# Maturing a Nanobody Against a CheW-like Domain, Swap by Swap

One arginine stands out on the patch of target surface studied here, the only basic side chain among valines, leucines and a few acids. It sits on a strand of a CheW-like domain-containing protein from Oscillibacter; domains of this family are best known from bacterial chemotaxis signalling. The binder is a nanobody, which meets its target mainly through three loops, CDR1, CDR2 and CDR3.

Target sequence: MNMIDDGTSARAGLEEEVEQYLVFRCDALRIGVRVDCVVEALINQVVTPLPMLPDYVCGIINLRGEVVPVVSIRLRLGKPSADEQSIIVLNVNGTQLGILVDRVDQMVKLPRSSILPMPATNSQKLMCGMSSLPDGGTMLELDSAVLLEH

Starting nanobody: QVQLVESGGGLVQAGGSLRLSCTASGRLFDLLDIAWFRQAPGKERDRVSAIGGLGGDTWYHDSVKGRFTISRDNAKNTVYLQMNSLKPEDTAVYYCAASWYDGSPSWDDYDYWGQGTQVTVSS

This is the structural model for those sequences.
């Protein structure tokens, strides 16, 4: 039924504000990050390792003259690496950060109201929400601000 | 929101070449799947070539394989169609189309379309 939209109030942004997410995979997990935070997505980039950093910090890449650190989402979640080939470059509060992921799946639009909090017993701290995807699967929402924290 | 603008069309003699350009507005061009379609008078719009986002593959209709080459320059937000060895049957309005990356793109479903550019190949 399209009732709400015909009208007038349908544009009321009402509410339904819609957030757009870039969905990627980490092993069996489908994880989304808000597109507002995404700078670009890259494949087959050479990451330059740096010494003396945590294992989940893969190193750096050169993005149009800017040095961008790259972290592995698999390693950050305690999973073994698997020759990941995709990097999503994020802007986190003015700082660029790359995340190494298994692959990029798709973009989706989700109502902001459909994003639910993680359960209180959630031991994983990297995700801050969850939602159903249009195909029936579950997306976890990445909290990009904590990627370099322990 | 993506806006697409084509350019590079024109009149050319059979056997000649043209290069079409499609420039997209907005962010995240690297995540767009982009295709060229063409429509001759009285005919349906046909897919000519396509190029996937994120280093994805290219695709060509059999009638243009070996003559047309699609490429993209993500720094300029632009996809090119190099058309060589043109024939009168290549005469058509050429359209650029795009959709967001989908992992398994359907080369048939595109959400954004340009206004088209005319290519005329005289014999």
């Amino acid at each position: 039924m399209n009732m709400i939209d015909d009208g007038t109030s349908a544009r009321a942004g009402l509410e339904e504000e819609v957030e757009q997410y870039l969905v990627f995979r980490c092993d069996a997990l489908r994880i989304g990050v808000r597109v507002d935070c995404v700078v670009e997505a890259l494949i087959n980039q050479v990451v330059t390792p740096l010494p003396m950093l945590p294992d989940y910090v893969c190193g750096i890449i050169n993005l149009r003259g800017e040095v961008v650190p790259v972290v592995s989402i698999r390693l950050r979640l305690g999973k073994p690496s698997a020759d990941e080939q995709s990097i999503i470059v994020l802007n986190v509060n003015g700082t660029q950060l790359g995340i190494l992921v298994d692959r990029v799946d798709q973009m989706v639009k989700l109502p902001r109201s459909s994003i639910l909090p993680m359960p209180a017993t959630n031991s994983q701290k990297l995700m801050c929400g969850m939602s159903s995807l249009p195909d029936g699967g579950t997306m976890l929402e990445l909290d990009s601000a904590v990627l370099l924290e322990h | 929101q993506v806006q697409l603008v084509e350019s590079g069309g024109g009149l050319v003699q059979a056997g000649g070449s043209l290069r079409l350009s499609c420039t997209a507005s907005g962010r995240l061009f690297d995540l767009l799947d982009i295709a060229w379609f063409r429509q001759a008078p009285g005919k349906e719009r046909d897919r000519v070539s396509a190029i996937g986002g994120l280093g994805g593959d290219t695709w060509y209709h059999d009638s243009v394989k070996g003559r047309f080459t699609i490429s993209r320059d993500n720094a300029k937000n632009t996809v090119y169609l190099q058309m060589n060895s043109l024939k009168p049957e290549d005469t058509a309005v050429y359209y650029c189309a795009a959709s967001w990356y989908d992992g398994s793109p359907s080369w048939d479903d595109y959400d954004y379309w340009g206004q088209g550019t005319q290519v005329t190949v005289s014999s």

The arginine is R103 of the target. Its strand continues through V104, D105, Q106 and M107, and a neighbouring strand carries V39, E40, A41, L42 and I43. The patch is therefore greasy in places and charged in others, and a binder has to suit both.

Structures and outcomes here are all computed: read each as a predicted change in binding, not a measured one. Whether any of these designs really binds is unknown. Residues are numbered along each chain as shown. Each mutant is compared with the best design so far, which at first is the starting nanobody.

## L28I + D102R

This mutant pairs a swap in CDR1, leucine to isoleucine, with one in CDR3, aspartate to arginine. Per the model, L28I + D102R probably impairs recognition of the target, by a plain margin. The first swap keeps a greasy side chain of the same size, while the second reverses a charge. The model cannot place the nanobody reliably with or without the swaps, so no contacts explain the result, and neither swap can be singled out. The starting nanobody stays the best design so far.

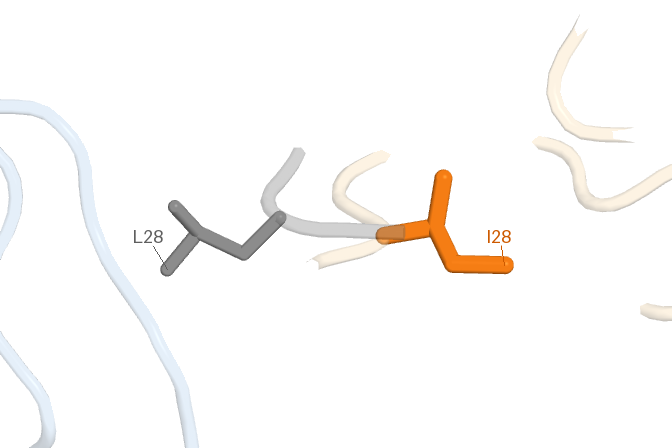
L28I, with the old binder laid onto the new pose: old side chain gray, new one orange, target in blue, and no target residue close enough to be drawn. The close-ups each come from a single predicted structure, whose polar contacts are dashed; the text follows the consensus of the predictions, so the two can differ.

## L28Y + L31M

Both swaps fall in CDR1. L28Y trades a greasy side chain for a larger aromatic one with a polar tip, and L31M trades one greasy side chain for another, more flexible one. Upon L28Y + L31M, the complex with the target is predicted to form less readily, again by a plain margin. The placement is still unreliable before and after, so the contacts offer no reason, and the two effects stay tangled. Neither swap is kept.

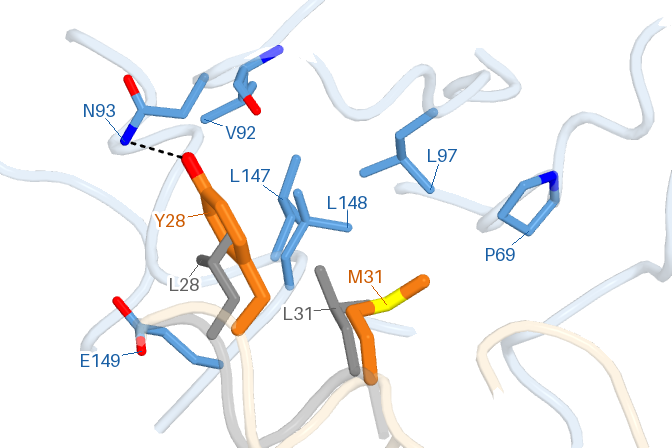
L28Y + L31M, with the old binder laid onto the new pose, near target residues P69, V92, N93, L97, L147, L148 and E149.

## S106N

Here a single CDR3 residue changes, from small, polar serine to larger, polar asparagine. My guess is that S106N weakens binding, since the model ranks it plainly lower. With no dependable pose on either side of the comparison, where this residue points is unknown, and the cause stays open. The starting nanobody remains the best design so far.

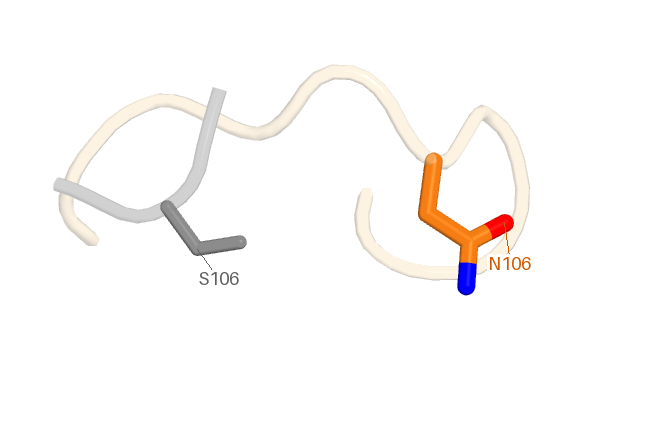
S106N, with the old binder laid onto the new pose; no target residue is close enough to be drawn.

## G103Y

The next swap, also in CDR3, replaces glycine, which has no side chain to offer, with tyrosine, which is large and aromatic. Per the model, G103Y probably enhances recognition of the target, and by a large margin. The pose is now predicted with confidence. The binder's Y103 rests against the target's R103 and D105, and its backbone hydrogen-bonds to the backbone of D105. A likely reason is that the aromatic ring supplies contact surface that glycine lacks. G103Y is carried forward, and it gives later mutants an interface to be judged against.

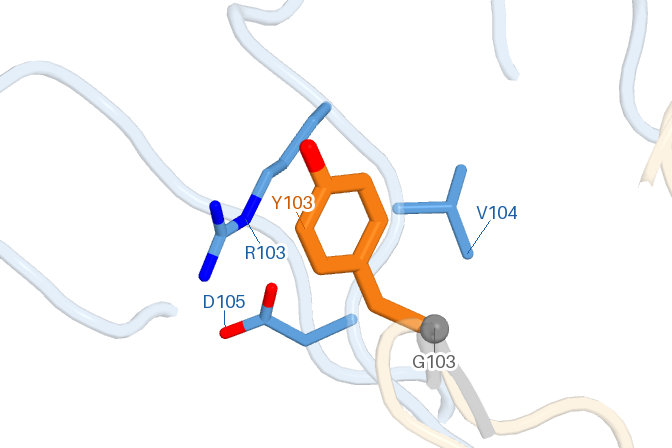
G103Y, near target residues R103, V104 and D105.

## D102N

D102 is the CDR3 residue just before the new tyrosine. It makes only slight contact with the target's D105 and Q106. This swap keeps its size almost unchanged but removes its negative charge. Upon D102N, the complex with the target is predicted to form far less readily, and the confident placement is lost. The charge may matter here, although such light contacts, one of them to another acid, do not show how. The swap is dropped.

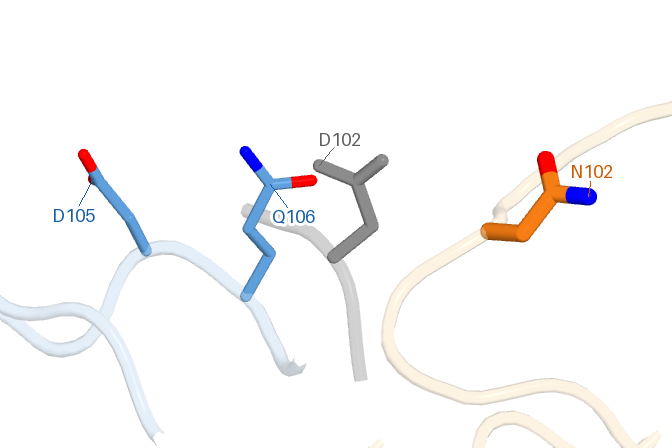
D102N, with the mutant laid onto the earlier pose, near target residues D105 and Q106.

## G53A

In CDR2, G53 has no steady contact with the target, and alanine adds just one methyl group. My guess is that G53A leaves binding unchanged, as the model ranks the mutant about level. A53 makes no steady contact either. Elsewhere, the binder's D30 comes to lie against the target's E40, but two acids side by side are unlikely to help much. The swap is not adopted, and the G103Y design stays the best so far.

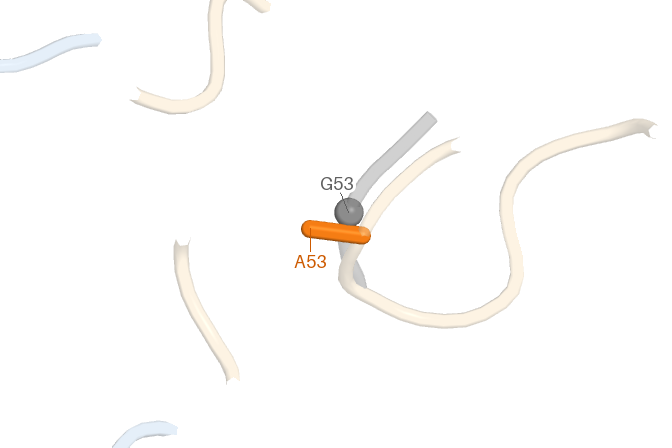
G53A, with no target residue close enough to be drawn.

## L28P + D102N

D102N returns, now joined by a CDR1 swap from leucine to proline. Per the model, L28P + D102N probably impairs recognition of the target, and severely. In the best design so far, L28 nestles against the target's V38, one greasy side chain on another, and D102 grazes D105 and Q106. The mutant has no dependable pose in which to look for either contact. Because D102N alone is already predicted to do great harm, this result says little about L28P. Both swaps are left behind.

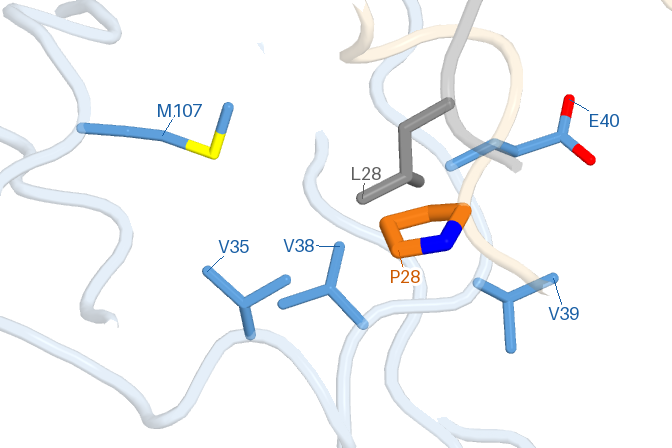
L28P, near target residues V35, V38, V39, E40 and M107.

## L28S

This mutant tests L28 by itself, exchanging its greasy side chain for a small polar one. Upon L28S, the complex with the target is predicted to form far less readily. The leucine's contact with V38 is no longer seen, and the pose as a whole becomes unreliable. Serine probably makes a poor partner for valine, being both smaller and more polar. The best design so far keeps its leucine.

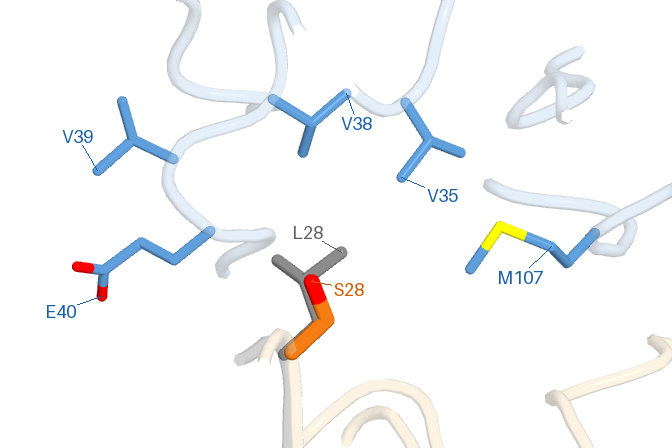
L28S, with the mutant laid onto the earlier pose, near target residues V35, V38, V39, E40 and M107.

## D102T

D102 is swapped again, this time for threonine, which is uncharged like asparagine but has a different shape. My guess is that D102T weakens binding, and the predicted loss is large. The light touches on D105 and Q106 give way to an uncertain pose. Since two differently shaped neutral side chains fare equally badly, the missing negative charge is a reasonable suspect, though the contacts do not confirm it. D102 stays.

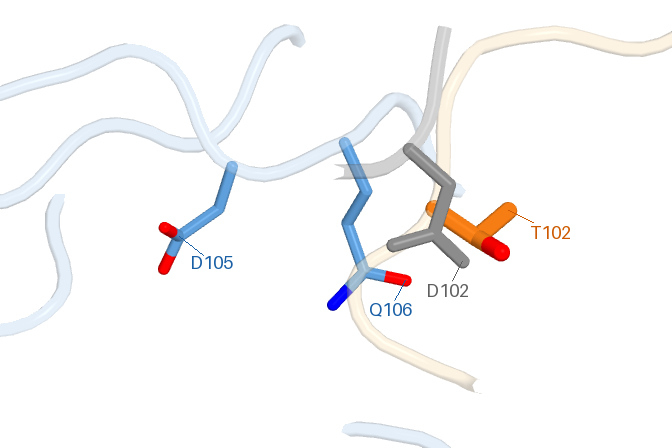
D102T, near target residues D105 and Q106.

## D109N

Further along CDR3, D109 has no steady contact with the target. The swap to asparagine removes a negative charge at nearly constant size, the same exchange as D102N seven positions earlier. Per the model, D109N probably leaves recognition of the target intact. N109 makes no steady contact either, which fits the flat result. Losing an acid is evidently not costly everywhere in this loop, at least by prediction. The swap is not carried forward.

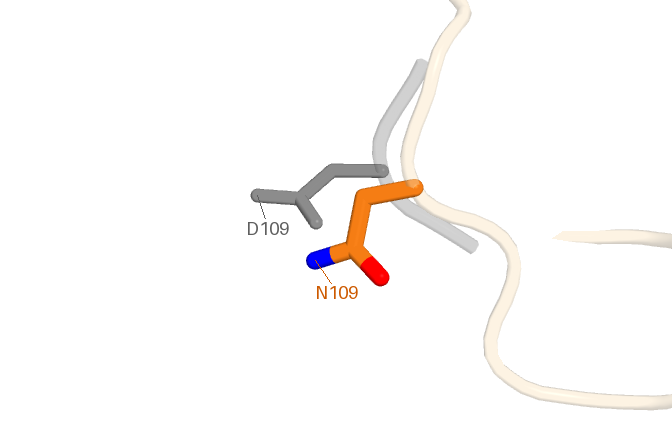
D109N, with no target residue close enough to be drawn.

## Y101S + D102Y

Two neighbours in CDR3 change together: tyrosine to serine, and aspartate to tyrosine. Upon Y101S + D102Y, the complex with the target is predicted to form far less readily. Beforehand, Y101 lies against the target's V104 and D105, and its backbone hydrogen-bonds to that of M107. Afterwards no confident pose remains to show what replaces these contacts. Serine gives up the aromatic surface, but D102 has changed as well, so the loss cannot be pinned on Y101S. Neither swap is kept.

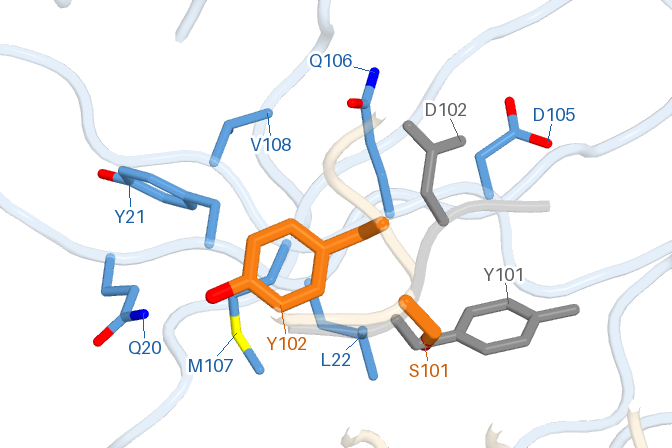
Y101S + D102Y, with the mutant laid onto the earlier pose, near target residues Q20, Y21, L22, D105, Q106, M107 and V108.

## Y103P + D109N

D109N comes back alongside a swap of the binder's Y103 to proline. My guess is that Y103P + D109N weakens binding, with a large predicted loss. Tyrosine's contact with the target's R103 disappears, as does the backbone hydrogen bond with D105, leaving P103 only grazing D105. L28 gains a contact with V35, which does not make up the difference. As D109N alone changes almost nothing, Y103P is the likelier culprit, probably because proline has no aromatic ring to cover this spot. The best design so far keeps Y103.

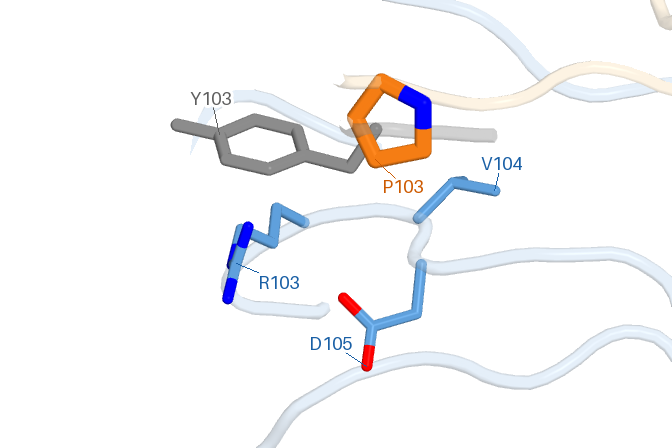
Y103P, near target residues R103, V104 and D105.

## G52R

In CDR2, next to G53, this swap turns a bare glycine into a long, positively charged arginine. Per the model, G52R probably enhances recognition of the target, by a plain margin. Yet R52 makes no steady contact, just like the glycine before it. The visible changes lie elsewhere: L54 now settles against the target's L42 and I43, while Y101 loses its contact with D105. The new greasy contacts may contribute, but how R52 would bring them about is unclear. G52R joins G103Y in the best design so far.

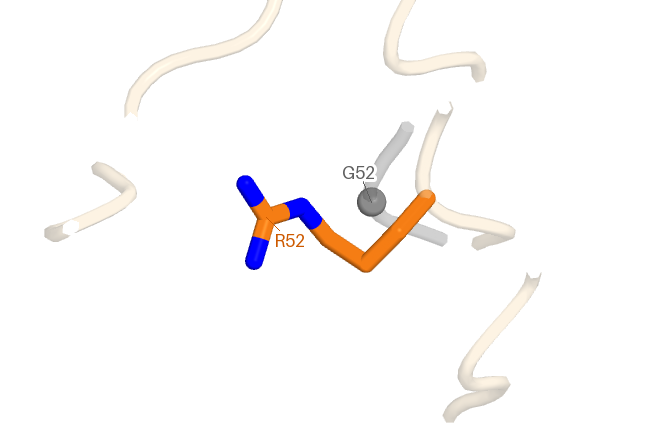
G52R, with no target residue close enough to be drawn.

## D30S + Y110L

This mutant swaps an acid in CDR1 for small, neutral serine, and a tyrosine in CDR3 for leucine. Upon D30S + Y110L, the complex with the target is predicted to form more readily, again by a plain margin. D30 lies against the target's E40 and its side chain hydrogen-bonds to the backbone of A41, whereas S30 only brushes both residues. Fewer contacts with a better ranking is a surprise; easing the repulsion between two acids could be part of it. Position 110 has no steady contact in either design, and the two swaps are never separated. Both are carried forward.

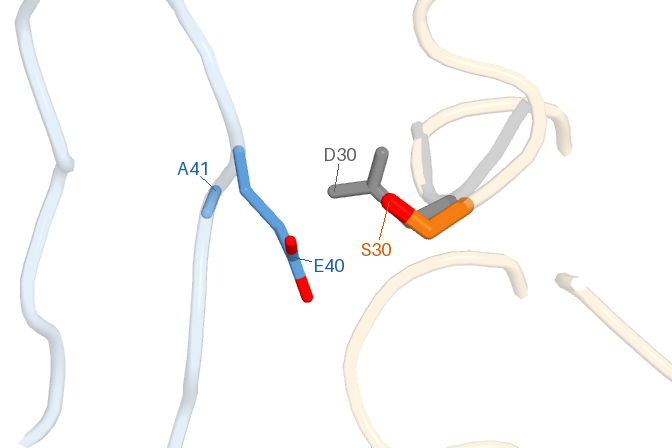
D30S, near target residues E40 and A41.

## D102R

The charge reversal at D102 is now tried alone, on the improved design. My guess is that D102R weakens binding, by a plain margin in the model. R102 gains contact with the target's Q106, S30 hydrogen-bonds to E40, and Y101 regains D105 along with a backbone hydrogen bond to M107. Against that, Y103 loses R103, D105 and its backbone hydrogen bond. Those losses may outweigh the gains. D102 stays, and so does the best design so far.

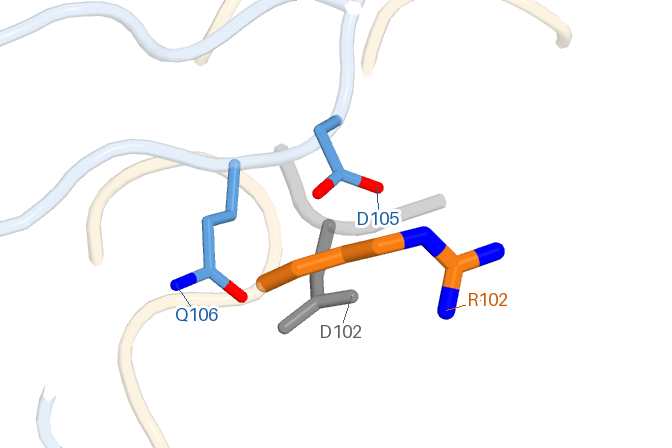
D102R, near target residues D105 and Q106.

## The design that comes out ahead

The overall best is the mutant carrying G103Y, G52R, D30S and Y110L, predicted to be far better than the starting nanobody.

Final nanobody: QVQLVESGGGLVQAGGSLRLSCTASGRLFSLLDIAWFRQAPGKERDRVSAIRGLGGDTWYHDSVKGRFTISRDNAKNTVYLQMNSLKPEDTAVYYCAASWYDYSPSWDDLDYWGQGTQVTVSS

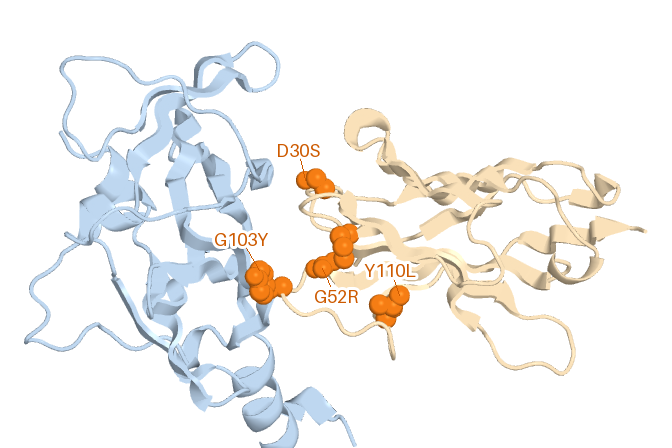
The whole final complex, target pale blue and binder pale orange, with the side chains that differ from the start as orange spheres.

## What this target wants from a binder

The predictions favor an aromatic side chain at binder position 103, where tyrosine covers the target's R103 and D105. Glycine and proline both fare much worse there. They also favor a greasy side chain at position 28, against V38: serine alone is costly, while isoleucine, tyrosine and proline were tried only alongside other swaps.

Position 102 is best left as aspartate. Every replacement ranks lower, including asparagine, threonine and arginine on their own, so a negative charge seems to be wanted, for reasons the contacts leave open.

In the final model, L31 covers L22, A41 and M107, L54 covers A41 and V104, W100 meets M107, and Y101 meets V104. R27 hydrogen-bonds through its side chain to the backbone of V35 and V38. Greasy or aromatic side chains look suitable at the first four positions, but none of the five has been tested by itself.

Arginine at position 52 is favored without touching the target. Serine at position 30 may be preferable to an acid facing E40, though it arrived together with Y110L. Positions 53 and 109 tolerate the small changes tried. Above all, the predictions advise against giving up the aromatic ring at 103, the greasy side chain at 28 or the acid at 102.